The starting design is a 92-residue minibinder modelled against a ChuX/HutX family heme-like substrate-binding protein from Betaproteobacteria. All structures and binding outcomes here are computed predictions, not measurements.

Target: MREDAVEQLLRRAAAIEAPIMVFAGNGGMIQIHTGPVRNVQVVGDWLNVLDPDFNLHLRTDLIAEAWVTRKPGDNGVVSSLELFDERGESLATFFGERKPGRPERAEWVKLLGELPPQEKADVA

Starting design: SNSILRKTTNFDGHTFKVKVDVDKGILEVKDENGNELQDLYFPPEFLKYNAQFNTTVTLDGKKYRVEVFIRRDDDGDWEISANIALVDDSDQ

Here is the predicted structure of the unmutated complex.
């Protein structure tokens, strides 16, 4: 159920044509995709985006925690889905696409609120 | 001091003027006449020493993938480069 949050996010974002931002990286680098998502496919443990202008390949079996977060930002609240592995390292983070100085798109905020509940890990 | 990075790249008969403001979290792409092709906020606290932004813009009815690369050099200064490619469109 909870491991399905990112699949539901991508499929729903594609269905309503809500443009997103995807941050994927580690301590040494970050890749940032912006735009809509269209082709979402699951193959085994891999959740894939296979668009001409965006390829994402995510091992969903490595997701230990998935958090919907809301943080203050320069232009109001920034809402995200953040994925972490069992070591607490970030696997990927998802934001709604937005213009500088503008609030988050209403469809993004609604989409995040409709994701299945995630069991919260005890973070010490 | 050098939080704003700029790169101009020509491709397919068009000019793409790229700006990244690493402090304010702005990715901007304009054409040669200053028309806005892309203007996006990103949370700057997620930026790393090496970053690649991938975005798609429409210009003159065609879609272009804009890949923007920024990195900190050995002196701690930001460097920027950009690559533009045509996105495979349906012919219909």
């Amino acid at each position: 159920m909870r491991e399905d949050a990112v699949e539901q996010l991508l499929r729903r974002a594609a269905a309503i044509e809500a443009p997103i931002m995807v941050f994927a990286g580690n301590g040494g680098m970050i890749q940032i995709h912006t735009g809509p998502v269209r082709n979402v496919q699951v193959v085994g443990d891999w959740l894939n985006v296979l668009d001409p202008d965006f390829n994402l390949h995510l091992r969903t079996d490595l997701i230990a925690e998935a958090w919907v977060t809301r943080k203050p930002g320069d232009n109001g609240v920034v809402s995200s889905l953040e994925l972490f592995d069992e070591r607490g390292e970030s696997l990927a983070t998802f934001f709604g696409e937005r213009k500088p100085g503008r609030p988050e798109r209403a469809e993004w905020v609604k989409l995040l609120g409709e994701l299945p509940p995630q069991e919260k890990a005890d973070v010490a | 001091s050098n939080s704003i990075l700029r790169k101009t790249t020509n491709f397919d008969g068009h000019t793409f003027k790229v700006k990244v403001d690493v402090d304010k979290g702005i990715l901007e792409v304009k054409d040669e006449n200053g028309n806005e092709l892309q203007d996006l906020y990103f949370p700057p606290e997620f930026l790393k020493y090496n970053a690649q932004f991938n975005t798609t813009v429409t210009l003159d009815g065609k879609k272009y993938r804009v890949e923007v690369f920024i990195r900190r050099d050995d002196d701690g200064d930001w460097e920027i480069s950009a690559n533009i490619a045509l996105v495979d469109d349906s012919d219909q």

The binder's fifth strand pairs, backbone to backbone, with the target strand running from Ile30 to Thr34. Its fourth strand lies along the target loop from Glu97 to Pro100. Between these strands, a binder loop sets Pro43 and Phe46 against target Phe23 and Phe95, and Lys48 against target Met29 and Ile30. Below, residues belong to the binder unless marked as the target's.

## Mutant 1

Do Leu47Ile, Ala51Ile and Gln52Thr make this a weaker binder?

Result: Yes, it is predicted to be far weaker, so the starting design stays.

Ile47 loses the loop's faint contact with target Ile30 and Ile32, while Ile51 leans on target Ile30. Thr52 preserves strand pairing but loses glutamine's hydrogen bond to target Gln31, perhaps because it is shorter. No single mutation can be blamed.

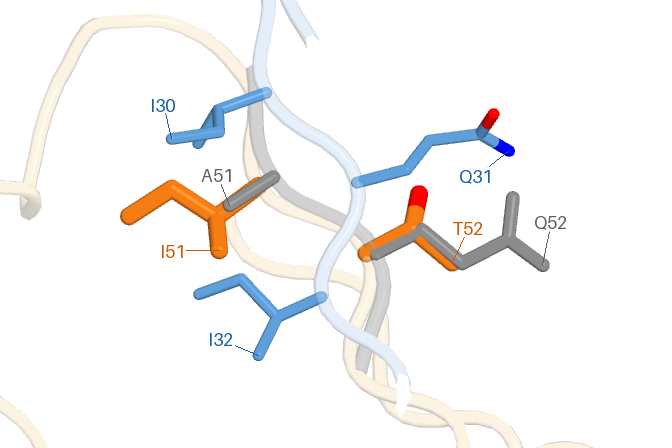
Gln52Thr and Ala51Ile, with old side chains gray, new ones orange, and target Ile30, Gln31 and Ile32 blue. Dashes in these pictures mark polar contacts in a single prediction; some don't hold up in repeat predictions, and the text doesn't count them.

## Mutant 2

How would you characterise the impact of Glu36Tyr, Pro43Val and Arg65Ser on the bound state?

Result: The modelled bound state is greatly destabilised, and the mutations are dropped.

Pro43 touches both target Phe23 and Phe95, whereas valine reaches only the latter. Proline's ring plausibly fits these aromatic faces better. On the sixth strand, Ser65 loses arginine's hydrogen bond to the target Asp53 backbone. Position 36 stays outside the interface.

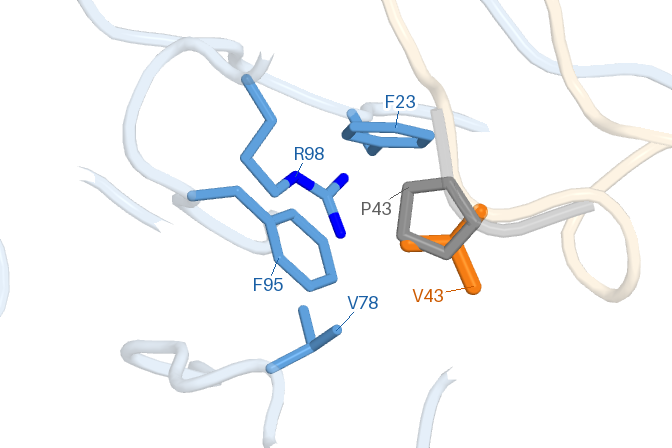
Pro43Val beside target Phe23 and Phe95.

## Mutant 3

True or false: with Asp39Ala, Tyr49Pro and Asn50Val, the design binds less tightly than before.

Result: False; it is predicted to bind more tightly and becomes the best design so far.

Pro49 settles against target Gly28, which tyrosine only grazes, and Val50 extends the strand pairing to that glycine. Proline's rigidity and valine's preference for strands may hold the backbone ready to pair. On the fourth strand, Gln38 and the Ala39 backbone gain hydrogen bonds to target Lys99.

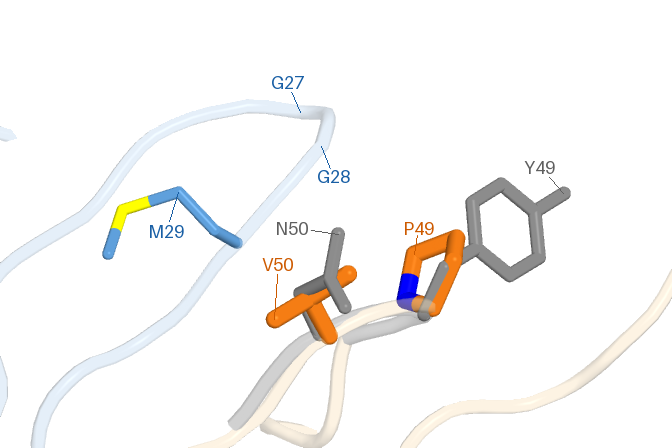
Asn50Val and Tyr49Pro beside target Gly27, Gly28 and Met29.

## Mutant 4

Are Ala39Trp, Phe46Leu and Asp91Ala expected to increase affinity?

Result: No; little change is expected, and they are not kept.

Leu46 still meets target Phe23 and Phe95 but not Thr93, while Trp39 adds packing against target Lys99. Ala91 makes no lasting contact. Either gains offset losses, or the aromatic patch simply accepts another hydrophobic partner.

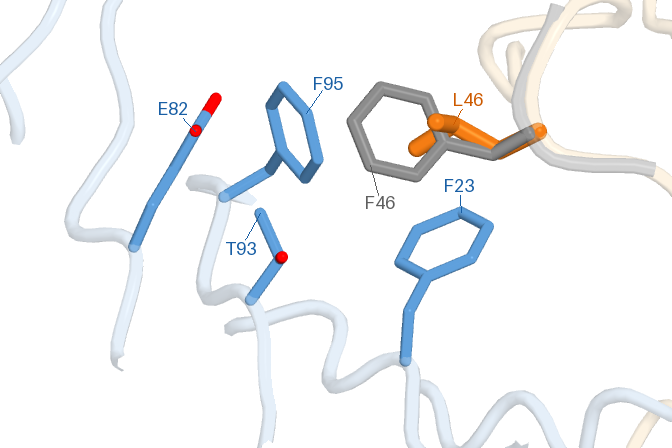
Phe46Leu beside target Phe23, Thr93 and Phe95.

## Mutant 5

Do Pro43Gln, Ala51Phe and Phe53His bring a gain of affinity?

Result: No, they reduce predicted affinity and are discarded.

Gln43 leaves target Phe23 and Phe95 to hydrogen-bond with target Arg98. Phe51 reaches target Ile30 and Ile32, and His53 adds a hydrogen bond to target Thr34. New polar bonds must compete with water, so they may not repay the lost hydrophobic contact.

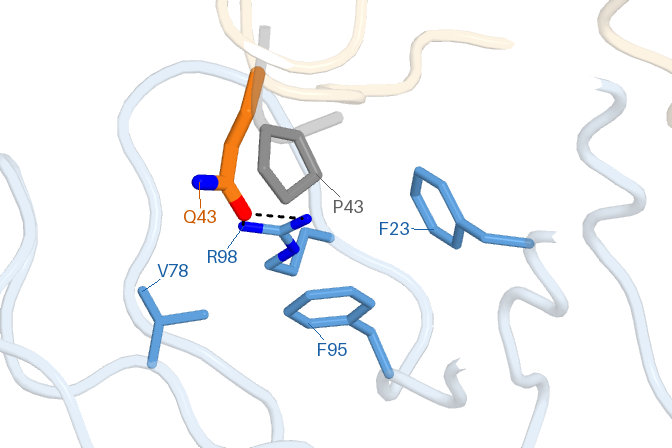
Pro43Gln beside target Phe23, Phe95 and Arg98.

## Mutant 6

For binding, is the mutant with Tyr41Phe, Leu47Phe and Gln52His an upgrade or a downgrade?

Result: A large predicted downgrade, which is not kept.

Phe41 retains tyrosine's contacts with target Arg98, His52 still hydrogen-bonds to target Gln31, and Phe47 only skims the surface. Pro43 slips off target Phe23, but Phe42 gains hydrophobic contacts. These shifts do not explain so large a loss.

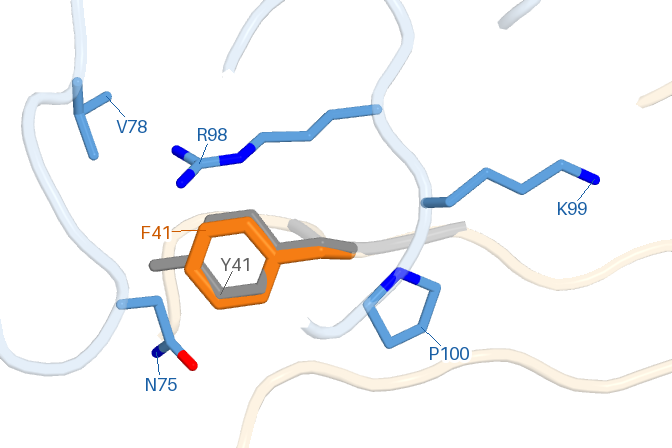
Tyr41Phe beside target Arg98, Lys99 and Pro100.

## Mutant 7

Do Ala39Gly, Phe46Met and Asp91His make this a weaker binder?

Result: No, predicted binding is about unchanged, and the best design so far stands.

Flexible, hydrophobic Met46 covers target Phe23, Thr93 and Phe95 as phenylalanine does. Gly39 loses touch with target Pro100 but keeps its backbone hydrogen bond to target Lys99, which needs no side chain. His91 finds no steady partner.

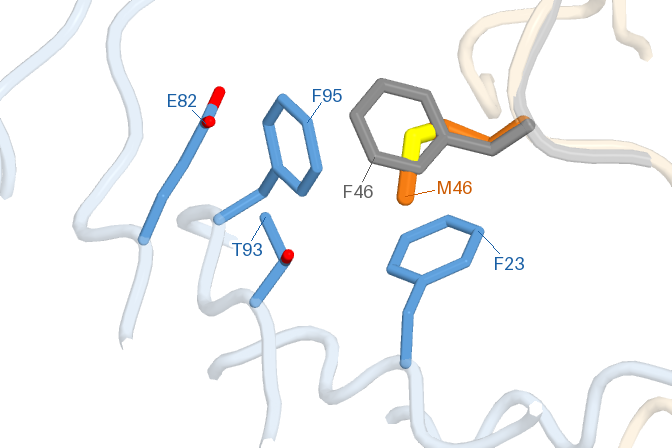
Phe46Met beside target Phe23, Thr93 and Phe95.

## Mutant 8

How do Ile26Val, Val50Ile and Asp89Ala affect the bound state?

Result: Its computed stability is essentially unaltered, so the set is not adopted.

Ile50, branched like valine, keeps the strand pairing and the contact with target Met29. Val26 on the third strand still reaches target Pro100, and Ala89 gives up only a glancing contact with target Pro52.

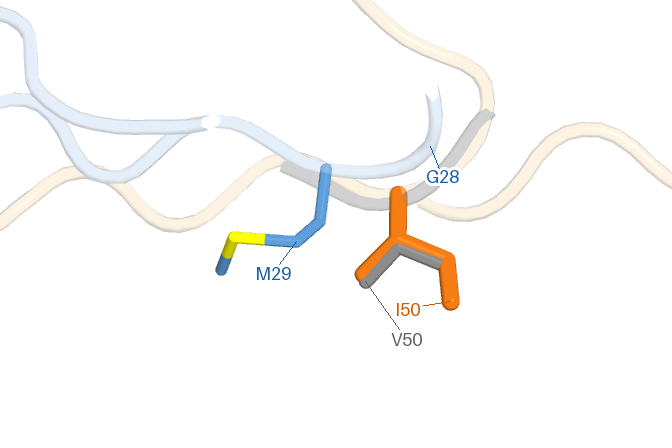
Val50Ile beside target Gly28 and Met29.

## Mutant 9

True or false: the mutant with Phe46Val, Val50Phe and Asn54Ser binds less tightly than the best design so far.

Result: False; predicted binding is roughly equal, and nothing is carried forward.

Val46 keeps target Phe23 but trades target Thr93 and Phe95 for Ile30. Phe50 and Ser54 preserve the strand pairing, and serine hydrogen-bonds to target His33. Both strand positions seem to work largely through their backbones.

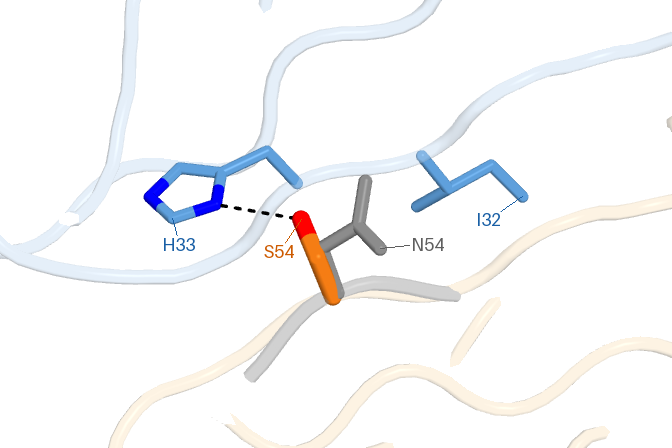
Asn54Ser beside target Ile32 and His33.

## Mutant 10

Are Leu40Arg, Ala51Lys and Gln52Leu expected to increase affinity?

Result: No; a large decrease is expected, and they are dropped.

This mutant cannot be placed reliably on the target, so its contacts are unknown. Beforehand, Leu40 rests against target Thr34 and Glu97, Ala51 lies near target Ile30, and Gln52 hydrogen-bonds to target Gln31. Long, charged side chains may be hard to accommodate at the first two sites, and leucine cannot make that side-chain bond.

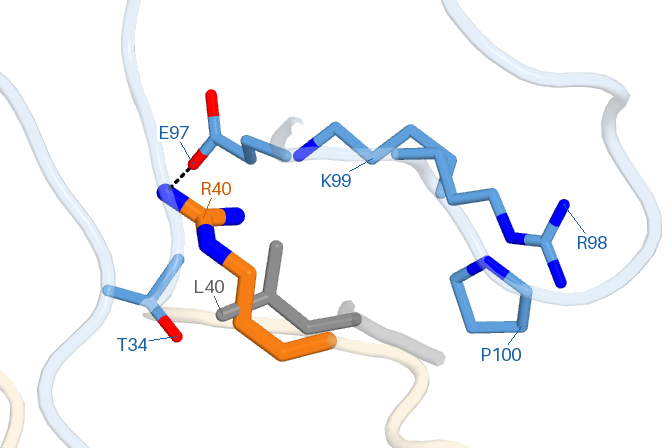
Leu40Arg with target Thr34, Glu97 and Arg98.

## Mutant 11

Do Ile26Arg, Tyr41His and Leu47Ala bring a gain of affinity?

Result: No, predicted affinity falls, so they are set aside.

His41 adds a hydrogen bond to target Arg98, and Arg26 still meets target Pro100. However, Ala47 makes no steady contact, and Phe46 comes away from target Phe23, Thr93 and Phe95. Leu47 may help shape the loop despite hardly touching the target.

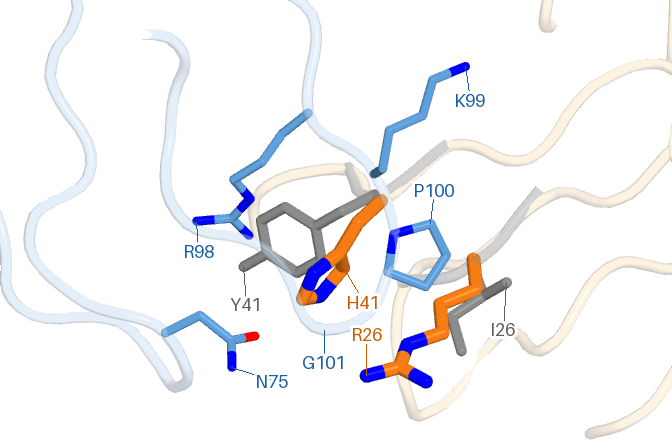
Tyr41His and Ile26Arg beside target Arg98, Lys99 and Pro100.

## Mutant 12

For binding, is the mutant with Leu40Val, Tyr41Glu and Val50Ile an upgrade or a downgrade?

Result: A predicted upgrade, and it becomes the best design so far.

Glu41 keeps the backbone bond to target Arg98 and adds a salt bridge to that positive side chain. It also touches target Pro100 and hydrogen-bonds to the target Gly101 backbone. Val40 and Ile50 retain their predecessors' contacts, making glutamate a plausible contributor, although it is not tested alone.

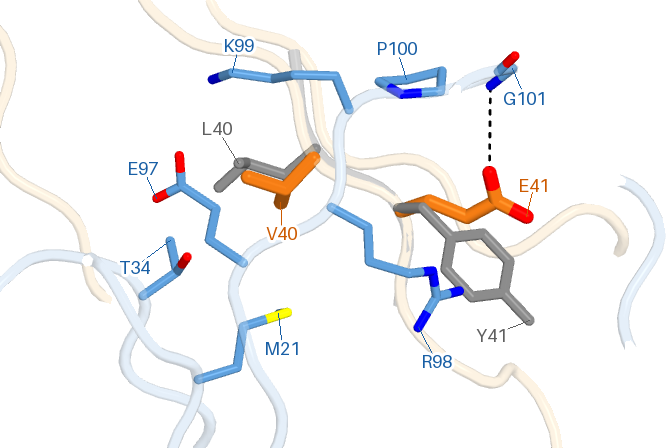
Tyr41Glu and Leu40Val beside target Thr34, Glu97, Arg98 and Gly101.

## Mutant 13

Do Phe42Met, Leu47Asp and Lys48His make this a weaker binder?

Result: Yes, far weaker by prediction, and they are discarded.

Lys48 stretches along target Gly27 through Ile30, whereas histidine reaches only the last of these. Asp47 puts a charge in a formerly hydrophobic position, and Phe46 loses target Thr93 and Phe95. Met42 gains contacts with target Met21, Ile32 and Arg98, apparently too little to offset a loosened loop.

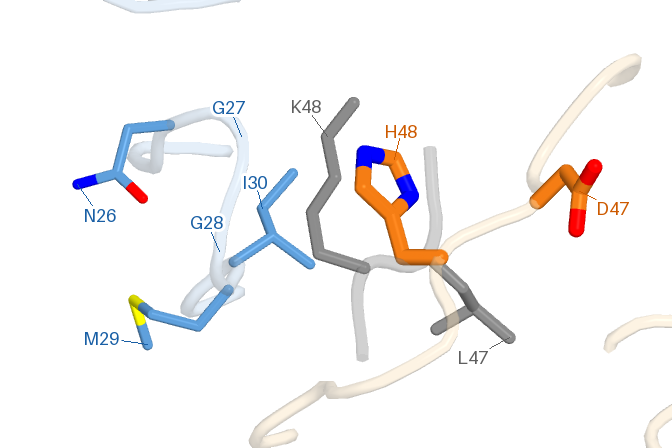
Lys48His and Leu47Asp beside target Asn26 through Ile30.

## Mutant 14

What impact do Lys48Trp, Gln52Tyr and Thr56Arg have on the bound state?

Result: The modelled bound state is strongly destabilised, so none is kept.

Trp48 has no stable contact with the target, and Ile50 loses its backbone bond to target Gly28, suggesting that the strand pairing frays at this end. Tyr52 stays paired and Arg56 forms a salt bridge with target Asp53, without rescuing the mutant.

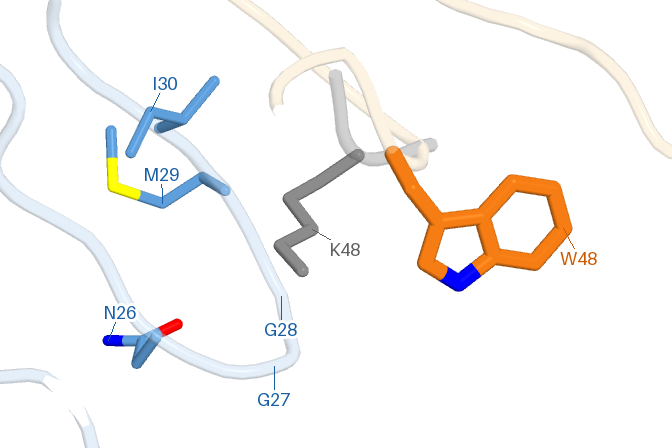
Lys48Trp beside target Asn26 through Ile30.

## Mutant 15

True or false: with Gln38Tyr, Glu41Trp and Arg65Ile, the design binds less tightly.

Result: False; computed binding is about equal, and the best design so far remains.

Trp41 gives up the salt bridge but lies against target Val78 and Arg98, keeping the backbone bond. Tyr38 hydrogen-bonds to target Thr34 and Glu97 instead of Lys99. Ile65 exchanges a hydrogen bond for packing against target Pro52 and Asp53. These trades appear to balance.

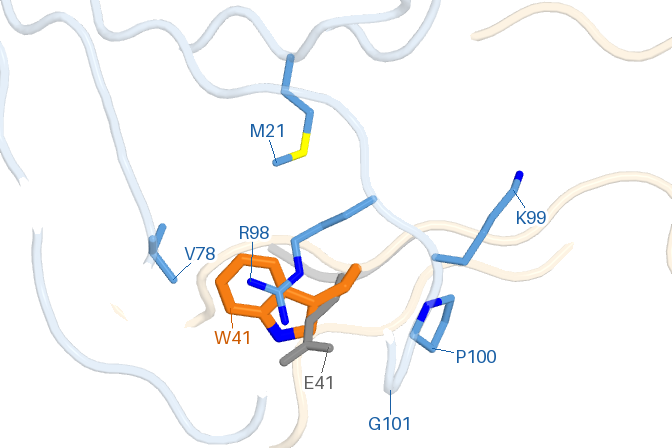
Glu41Trp beside target Val78 and Arg98.

## Mutant 16

Are Glu41Trp, Lys48Arg and Asp88Pro expected to increase affinity?

Result: No; no clear change is expected, and they are not adopted.

Arg48 runs along target Gly27, Met29 and Ile30 and hydrogen-bonds to the target Asn26 backbone. Being long, flexible and positive, it seems a good stand-in for lysine. Trp41 again meets target Val78 and Arg98, while position 88 remains peripheral.

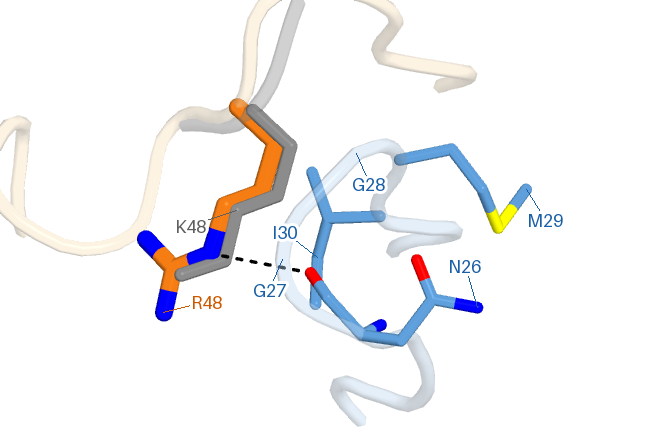
Lys48Arg beside target Asn26 through Ile30.

## Mutant 17

Do Ala39Val, Ala51Tyr and Phe53Tyr bring a gain of affinity?

Result: No, they sharply reduce predicted affinity and are dropped.

Val39 keeps alanine's contacts, Tyr53 still meets target Ile32, and Tyr51 presses on target Ile30. Elsewhere, Glu41, Phe46 and Lys48 lose target Gly101, Thr93 and Gly28, respectively. Added bulk on the fifth strand may shift the binder, though the contacts leave the cause uncertain.

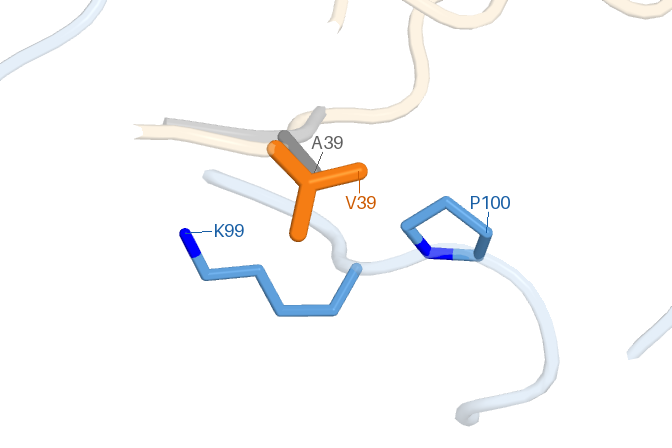
Ala39Val beside target Lys99 and Pro100.

## Mutant 18

For binding, is the mutant with Pro43Glu, Lys48Leu and Asn54His an upgrade or a downgrade?

Result: A steep predicted downgrade, which is set aside.

Glu43 gains a salt bridge to target Arg98 but loses target Phe23. Leu48 reaches only target Met29 and Ile30, while Pro49 and Ile50 let go of target Gly28. His54 keeps its strand pairing, so the damage more likely lies around the loop.

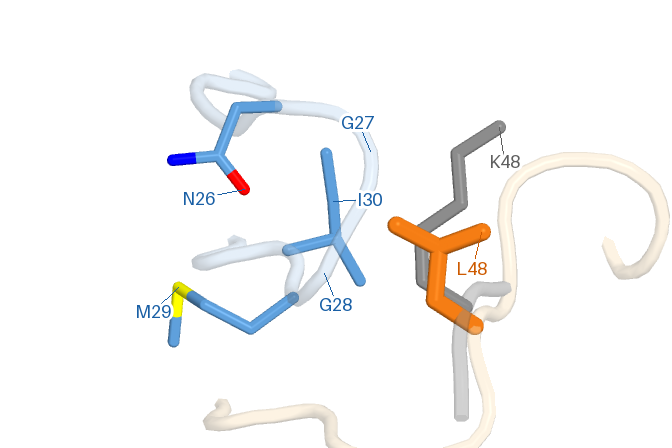
Lys48Leu beside target Asn26 through Ile30.

## Mutant 19

Do Ile26Val, Ala39Glu and Lys48Tyr make this a weaker binder?

Result: Yes, it is predicted to be much weaker, and they are not kept.

Val26 and Glu39 preserve the contacts with target Pro100. Tyr48, like tryptophan, finds no steady partner, and Ile50 again loses its bond to target Gly28. A rigid ring seems unable to follow this glycine-rich turn as lysine does.

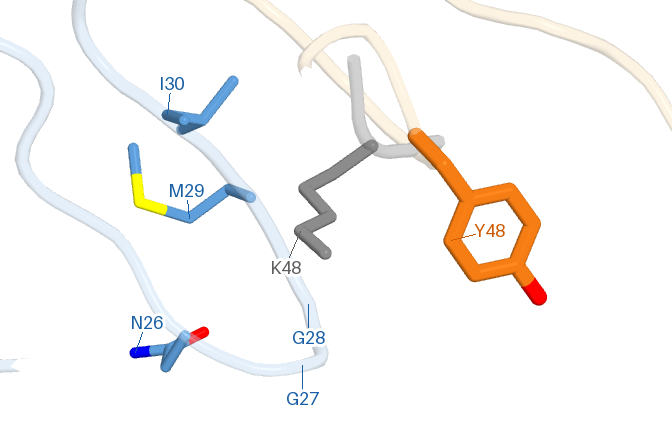
Lys48Tyr beside target Asn26 through Ile30.

## The final design

The best design overall is mutant 12, which carries Asp39Ala, Tyr49Pro, Leu40Val, Tyr41Glu and, by way of valine, Asn50Ile. Its interface is predicted with confidence.

Final sequence: SNSILRKTTNFDGHTFKVKVDVDKGILEVKDENGNELQAVEFPPEFLKPIAQFNTTVTLDGKKYRVEVFIRRDDDGDWEISANIALVDDSDQ

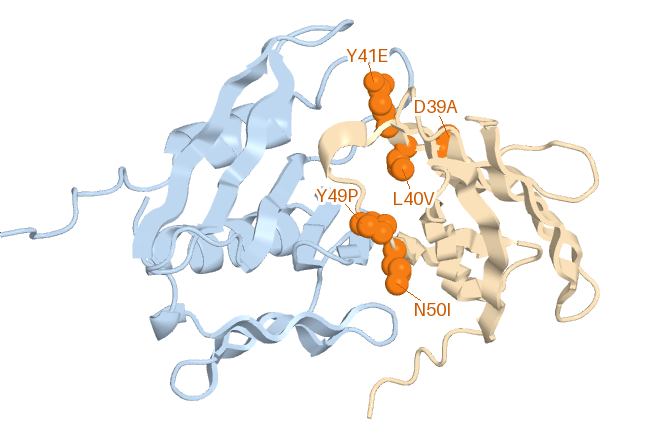
The final complex, with the target pale blue, the binder pale orange and side chains that differ from the start as orange spheres.

Because mutations come in groups, the preferences at individual positions are inferences. The predictions favor a binder strand paired with target Gly28 through Thr34, using the backbones of positions 50, 52 and 54. Proline suits position 49, followed by a hydrophobic residue at 50 against target Met29.

In the preceding loop, they favor lysine or arginine at 48 along the target's glycine turn. Target Phe23 and Phe95 are best covered by Pro43 and a hydrophobic residue at 46, whose exact shape matters less. On the fourth strand, they favor backbone bonds from 39 and 41 to target Lys99 and Arg98. Glutamate at 41 complements that arginine, with tryptophan a plausible alternative.

The predictions discourage rings or leucine at 48, larger residues at 51, and replacing Pro43, Leu47, Gln52 or Phe53. Every mutant with such a change has weaker predicted binding, even when it gains a hydrogen bond or salt bridge.